# Fitting Two Helices to a Greasy Groove Lined with Arginines

## The problem this site poses

The target is a carboxymuconolactone decarboxylase family protein, and the binder is a 64-residue minibinder that meets it with two helices and a leading loop. The site mixes chemistries. L91, A94, L97, V132, L133, P134 and P135 offer nonpolar surface, while R98, R103, K130 and R131 bring positive charge and E90 a lone negative one. Around G100 and A101, the target's backbone is open to hydrogen bonds. A binder has to cover the greasy parts without leaving the charges unanswered.

Every structure and every effect on binding described here is computed, taken from a structure prediction model and its scoring of the interface, and nothing is measured.

Target sequence: MNNNTTTTPTTTTHPPNIREQHGAEVMRTLGIDPDGIVAGMAPLDERFGHTIVEYVFGEIVGRPELDLRTRQLATLAILTTLGGCEAQLELHLAATLRAGATRSEIVALLTHVSAYAGIPRVMNALNVAKRVLPPAADGPSTT

Starting design: PVLLIPDSEYKAWIRFMRDRAERARRKIEADGGDEETHNSYKFASKTASNFAGDYAEKKRLEAQ

Folding the sequences together gives this model.
Amino acid sequence: MNNNTTTTPTTTTHPPNIREQHGAEVMRTLGIDPDGIVAGMAPLDERFGHTIVEYVFGEIVGRPELDLRTRQLATLAILTTLGGCEAQLELHLAATLRAGATRSEIVALLTHVSAYAGIPRVMNALNVAKRVLPPAADGPSTT
Amino acid sequence: PVLLIPDSEYKAWIRFMRDRAERARRKIEADGGDEETHNSYKFASKTASNFAGDYAEKKRLEAQ
Repeated sequence: MNNNTTTTPTTTTHPPNIREQHGAEVMRTLGIDPDGIVAGMAPLDERFGHTIVEYVFGEIVGRPELDLRTRQLATLAILTTLGGCEAQLELHLAATLRAGATRSEIVALLTHVSAYAGIPRVMNALNVAKRVLPPAADGPSTT
Repeated sequence: PVLLIPDSEYKAWIRFMRDRAERARRKIEADGGDEETHNSYKFASKTASNFAGDYAEKKRLEAQ
């Protein structure tokens, strides 16, 4: 492409690095702010903020072998099982809706986790989900 | 994906996030809010906007 003094336009040395650009695009599709992640880490370790964008989203989540919707559902199950990840879980609940899962599928995914990882962590995850997922719109006698 | 999600789902998601954002905004106006309330406002506002954009895109695709 451009002839620079190093004679190669390497993929890893392109500014900004192509994996980070891809990660930022994936994050925006999910509604997760890549600049916010970097800014949030900057007081302690800005490089780690860039690492999250580049590695988690650009190198792993952005891979084509598994579609984004399926990856997000799996992420919800993992965060629920770990526990103590309520901020990340909230973020990924919204991301999972944007990736094309319905509220019913998300609720079913979360309750599914209880059969294998226990009820208390799922109850905590469902409390987070109440902040993101509207109540069932067609529930009988909702008024 | 986008075309498979019913309009009613998008409308419910948008309304729910806007209502959440409005509650946080009122608390900020009432007493200045703590960091959690400000973060809740930012999250709910952004998420509502994202859902509204997704719904608009669905309607654009349906019009093609």

Each design below is compared with the incumbent, the best design so far. The starting design is the first incumbent.

## The R98 patch and the loop edge

What happens when N50Y + F51K changes two neighbours on binder helix 2? In the incumbent, N50 touches target R98, and F51 lies against L97 and R98.

Result: N50Y + F51K ranks far lower, and the incumbent stays. Y50 keeps R98 and adds G31, while K51 swaps its nonpolar contacts for a hydrogen bond to the backbone of L97. A likely reason is that lysine gives up the aromatic surface of F51, though the pair is not separated.

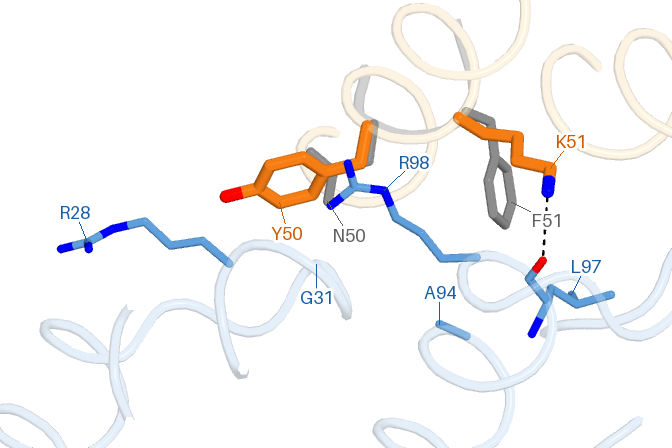
Close-up of N50Y + F51K near target residues R28, G31, A94, L97 and R98, with the old side chains gray, the new ones orange and the target's residues blue. Dashes in these pictures mark polar contacts in a single prediction; the description keeps to bonds found in a majority of the models.

Can the binder's loop and the start of helix 1 take I5N + E9Y? I5 rests on target G100, and E9 has only slight contact with R103.

Result: with I5N + E9Y, predicted binding is weaker, so the incumbent is kept. N5 forms a hydrogen bond to the backbone of A101 in place of the contact with G100. Y9 reaches P140, and the binder's A12 loses P134. Perhaps a polar side chain suits position 5 less well than a nonpolar one, but Y9 may share the blame.

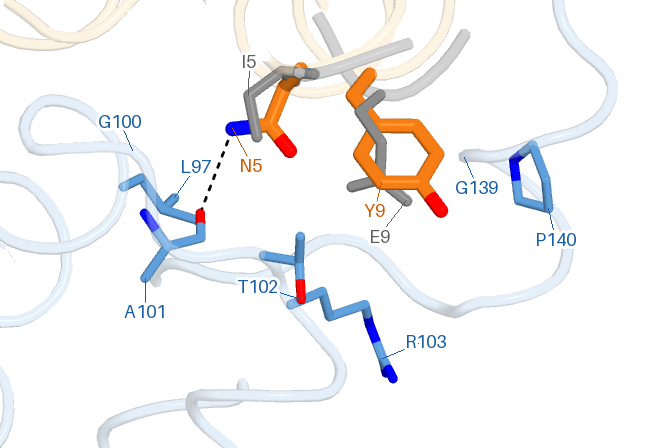
Close-up of I5N + E9Y with target residues L97, G100, A101, T102, R103, G139 and P140.

Does E9R + M17I matter, given that it reverses a charge near target R103 and reshapes a nonpolar side chain that touches V132?

Result: E9R + M17I leaves predicted affinity about where it was, and the incumbent stays. R9 only grazes T102 and T143, and I17 has slight contact with R131 instead of V132. The binder's A12 also loses P134 and F43 loses L91. The contacts do not explain why these losses cost so little.

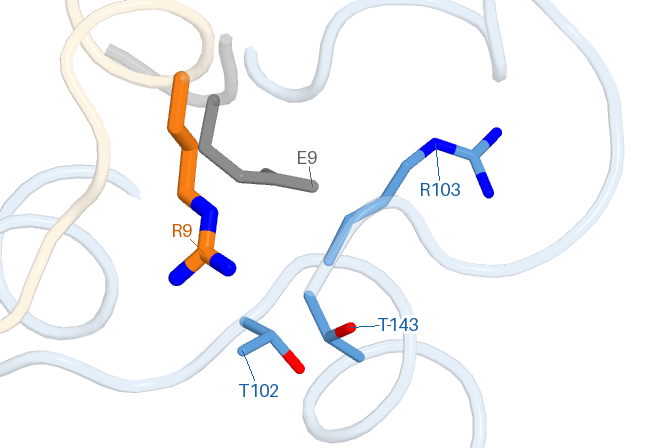
Close-up of E9R with target residues T102, R103 and T143.

## The middle of helix 1, beside L97 and P134

What if two arginines enter helix 1 through A12R + W13R? A12 sits on target P134, and W13 covers L97 and P134.

Result: A12R + W13R ranks better and becomes the new incumbent. R12 touches P134 and A137. R13 still rests on L97 and adds hydrogen bonds to the backbone of L97 and A101, while E9 gains one to the backbone of R103. Arginine's long, polar-tipped side chain probably helps at position 13, where it combines both kinds of contact. The pair alone cannot say which arginine matters.

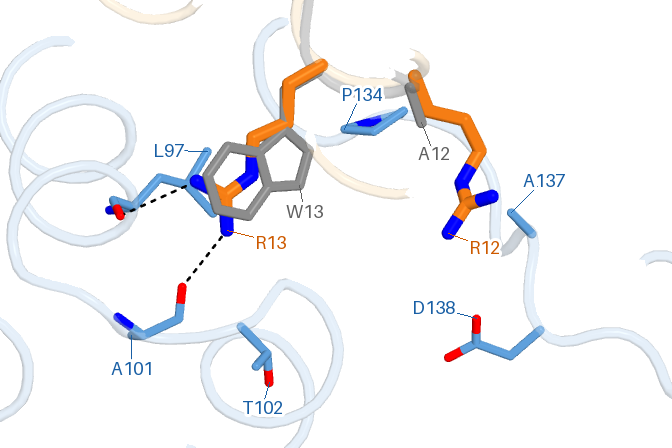
Close-up of A12R + W13R with target residues L97, A101, T102, P134, A137 and D138.

How much do those new polar contacts count? E9D + R13I tests a shorter acid at position 9 and a nonpolar side chain at position 13.

Result: E9D + R13I is predicted to destabilize the complex severely, and the incumbent stands. D9 has no steady contact with the target, and I13 touches L97 and P134 but makes no hydrogen bond. The likely cost is the loss of the bonds that E9 and R13 make to the target's backbone, with the two shares unknown.

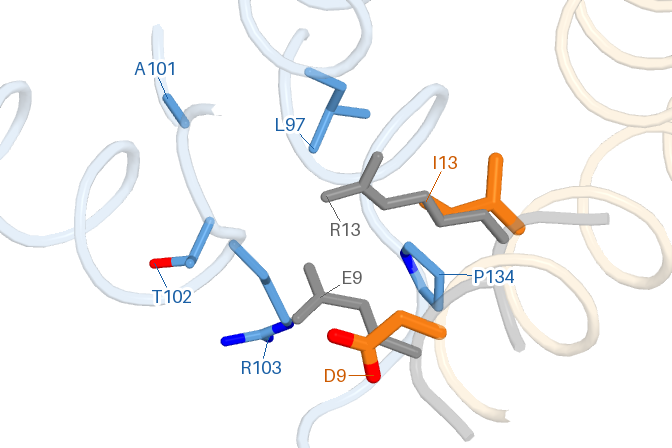
Close-up of E9D + R13I with target residues L97, A101, T102, R103 and P134.

Will lysine do the work of arginine at position 20? R20K + F51M asks this while also replacing the aromatic ring on L97 and R98. R20 forms a salt bridge with target E90 and a hydrogen bond to the backbone of R131.

Result: R20K + F51M ranks worse, so neither mutation is carried forward. K20 makes neither of R20's polar contacts and stays close to the like-charged R131. M51 only brushes L97. Farther off, E9 loses its bond to R103, and R13 loses its contacts with L97. The lost salt bridge is a plausible cause, but so is the lost aromatic ring.

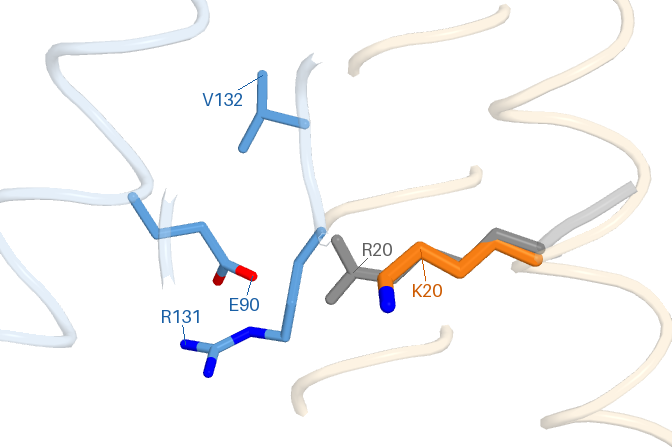
Close-up of R20K with target residues E90, R131 and V132.

Is an aromatic side chain better than arginine against the prolines? R12Y + F51M puts tyrosine at position 12 and brings back the methionine at 51.

Result: predicted affinity is lower with R12Y + F51M, and the incumbent remains. Y12 gains P135, including a hydrogen bond to its backbone, and keeps P134 and A137. Meanwhile M51 again has little contact with L97, and E9 and R13 each lose a backbone hydrogen bond. Both designs with M51 rank lower, which fits a need for the phenylalanine's aromatic surface without proving it.

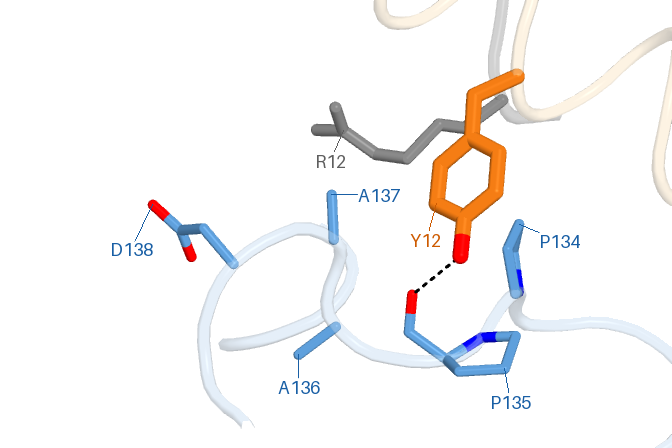
Close-up of R12Y with target residues P134, P135, A136, A137 and D138.

## The helix 2 pocket at E90, A94 and V132

Can F43Y + F51N add polarity to helix 2? F43 sits among target E90, A94 and V132, and F51 covers L97 and R98.

Result: F43Y + F51N ranks far worse, and the incumbent is unchanged. The model settles on no reliable placement for this design, so there are no new contacts to compare. Replacing the ring of F51 with a small polar side chain probably costs nonpolar contact, but the share due to Y43 is unknown.

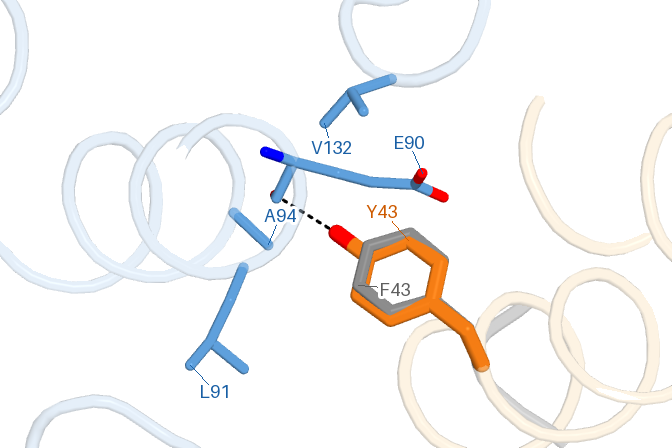
Close-up of F43Y with target residues E90, L91, A94 and V132.

Would a larger aromatic fill the same pocket better? E9Y + F43W tries tryptophan there and removes the acid that bonds to the backbone of R103.

Result: E9Y + F43W makes predicted binding much weaker, so the incumbent holds. Again the model gives no trustworthy arrangement of the complex. Tryptophan may be too large for a space that phenylalanine fills, although the change at position 9 could also contribute.

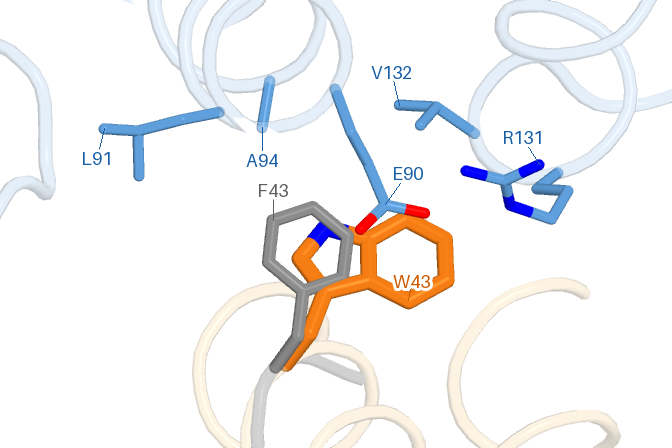
Close-up of F43W, laid onto the earlier design's pose, with target residues E90, L91, A94, R131 and V132.

## The loop at G100 and the 131–135 stretch

What does trimming do? I5V + R12A shortens a nonpolar loop residue and returns position 12 to its original alanine. In the incumbent, I5 lies only loosely near target G100, A101 and T102, while R12 touches P134 and A137.

Result: I5V + R12A is predicted to stabilize the complex and is the new incumbent. V5 now rests firmly on G100, A12 keeps P134 but gives up A137, and E9 gains contact with R103. The smaller nonpolar side chain may suit the loop better, though the gain belongs to the pair.

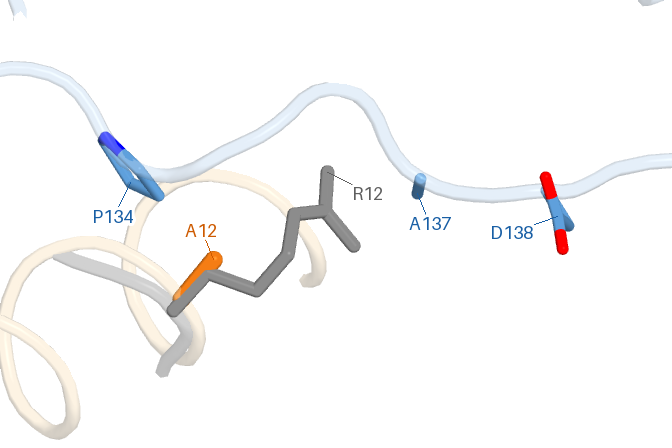
Close-up of R12A with target residues P134, A137 and D138.

How does the nonpolar stretch respond to charge? L4F + F16D enlarges a loop side chain that makes slight contacts and replaces F16, which spans target R131, V132, L133, P134 and P135.

Result: L4F + F16D ranks far lower and is dropped. No dependable pose emerges, so the new contacts are unknown. The likeliest reason is that a charged aspartate cannot replace the broad nonpolar contact of F16, but L4F is not cleared.

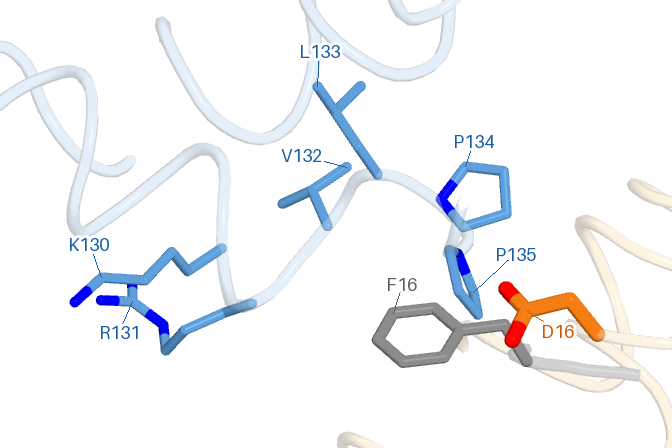
Close-up of F16D with target residues K130, R131, V132, L133, P134 and P135.

## From R98 to the outer helix faces

Are Y10 and N50 needed? Y10L + N50A changes a helix 1 residue with no steady contact and a helix 2 residue that touches target R98.

Result: Y10L + N50A ranks level with the incumbent, which stays. A50 still touches R98, and L10 remains free of the target. Elsewhere, K46 forms a salt bridge with D33, V2 meets R98 and F51 adds A94, yet none of this raises the ranking. Asparagine's polar group seems dispensable here.

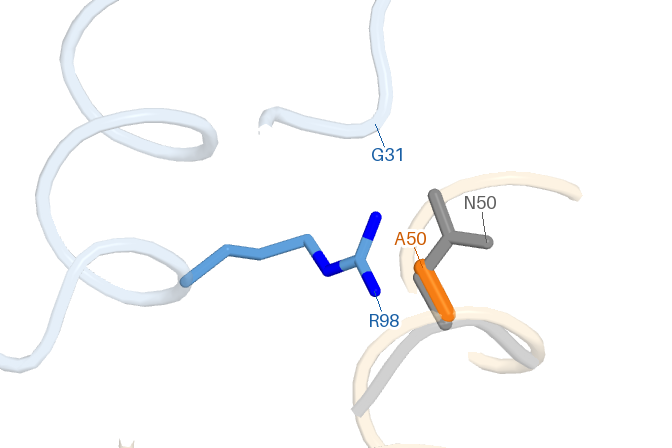
Close-up of N50A with target residues G31 and R98.

Can the binder do without its acid beside R98? L4T + D54W replaces D54, which forms a salt bridge with that target arginine, and makes the loop's L4 polar.

Result: L4T + D54W is predicted to weaken binding greatly, and the incumbent stays. The predicted complex is too uncertain to read contacts from. Uncharged tryptophan cannot form the salt bridge, a probable cause, though L4T may add to the loss.

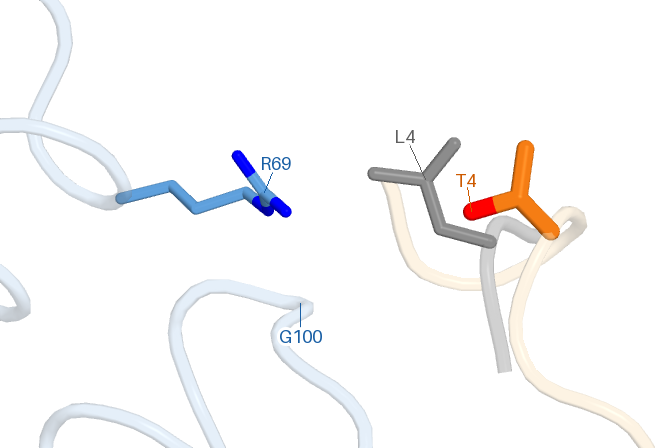
Close-up of L4T, laid onto the earlier design's pose, with target residues R69 and G100.

Does the outward side of the helices matter? Y10L + H38R changes two residues that have no steady contact with the target.

Result: Y10L + H38R brings no real change in predicted affinity, and the incumbent is kept. Neither new side chain reaches the target. V2 gains R98 and F51 gains A94, again without a visible benefit. Distance from the target probably explains the tolerance.

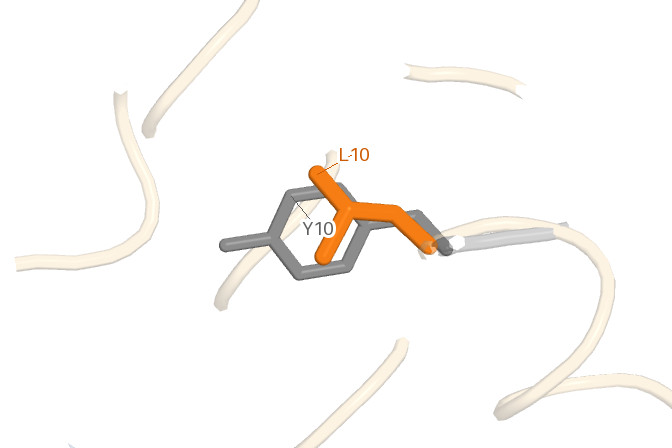
Close-up of Y10L, with no target residue close enough to be drawn.

## Helix 1 again, the outer face and the E90 corner

How much side chain does helix 1 need? R13G + F16L removes one side chain and swaps an aromatic for a smaller nonpolar one.

Result: R13G + F16L ranks far worse, leaving the incumbent in place. G13 loses both backbone hydrogen bonds and the contact with target L97. L16 keeps V132 and L133 but loses R131, P134 and P135. Lost contact at both positions is the likely reason, and the design cannot divide it between them.

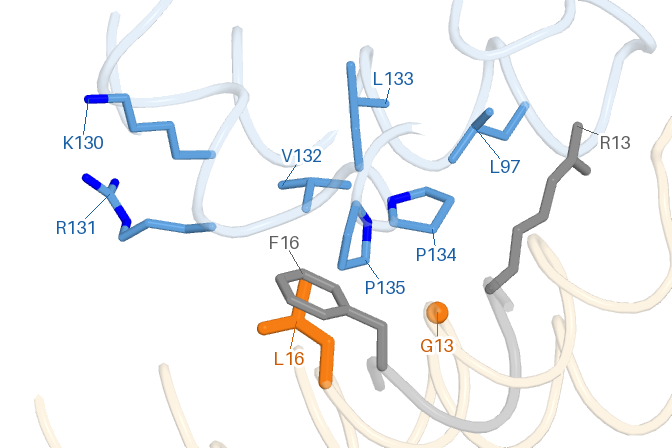
Close-up of R13G + F16L with target residues L97, K130, R131, V132, L133, P134 and P135.

Is the lysine at position 42 doing anything? Y10L + K42A removes its charge, again alongside leucine at position 10.

Result: Y10L + K42A ranks about the same, so the incumbent stays. Both positions lack steady target contact before and after, which probably explains why the prediction hardly moves.

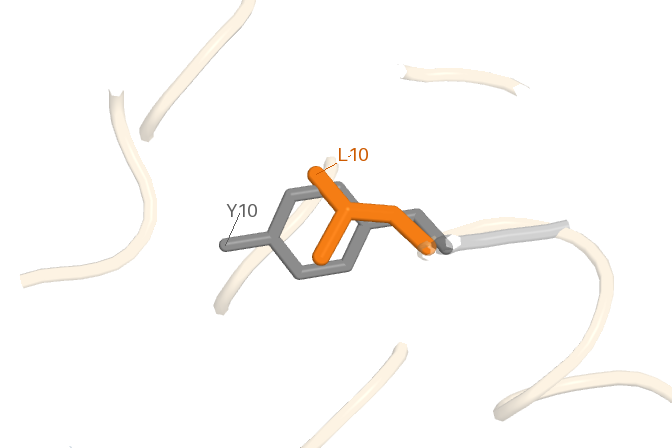
Close-up of Y10L, with no target residue close enough to be drawn.

Can a flexible side chain plus a new charge replace the ring at position 43? F43M + T47K offers methionine for the pocket and lysine near target E90.

Result: F43M + T47K ranks far lower, and the incumbent survives. M43 has no steady contact, whereas F43 touches E90, A94 and V132. K47 does form a salt bridge with E90, but R20 loses its own. The new charge pair apparently does not repay the lost contact in the pocket.

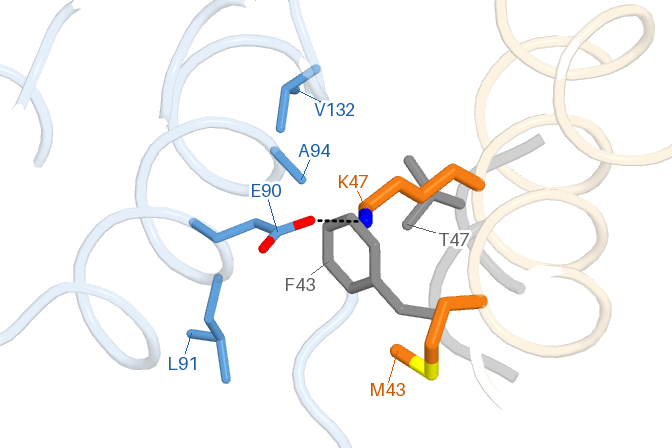
Close-up of F43M + T47K with target residues E90, L91, A94 and V132.

## What this target wants from a binder

The overall best is the incumbent set by I5V + R12A. It differs from the starting design by I5V and W13R, and it ranks better than that start.

Final design: PVLLVPDSEYKARIRFMRDRAERARRKIEADGGDEETHNSYKFASKTASNFAGDYAEKKRLEAQ

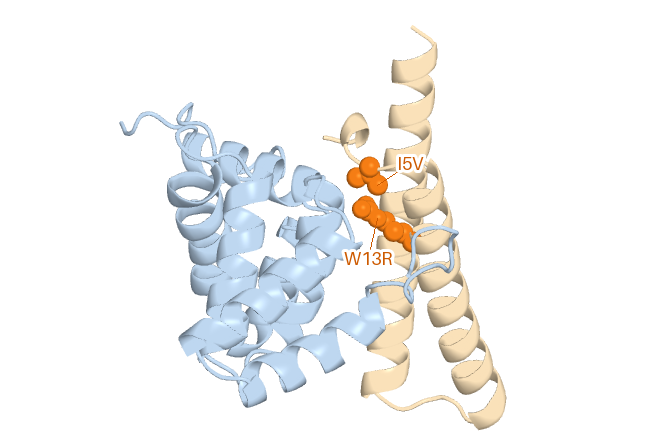
The whole final complex, with the target pale blue, the binder pale orange and the side chains that differ from the start shown as orange spheres.

The predictions favor a nonpolar core with polar contacts around it. Phenylalanine at 43 and 16 looks central: tyrosine, tryptophan and methionine at 43, and aspartate and leucine at 16, all appear in designs that rank far lower. F51 deserves similar care, since lysine, methionine and asparagine there all accompany losses. Every one of those designs carries a second mutation, so the evidence is consistent rather than conclusive.

Around that core, the predictions favor arginine at 13, touching L97 and bonding to the target's backbone, and arginine at 20, paired with E90. D54 is best kept as the partner for R98. At position 5, a small nonpolar side chain looks better than a polar one. Position 12 needs little more than alanine, and position 9 is harder to read, because arginine is tolerated in one setting while aspartate and tyrosine accompany losses in others.

Positions 10, 38 and 42 appear free to vary, as does N50 when changed to alanine. What to avoid is trading nonpolar contact for charge in the core, or assuming that one new salt bridge will pay for a lost aromatic ring.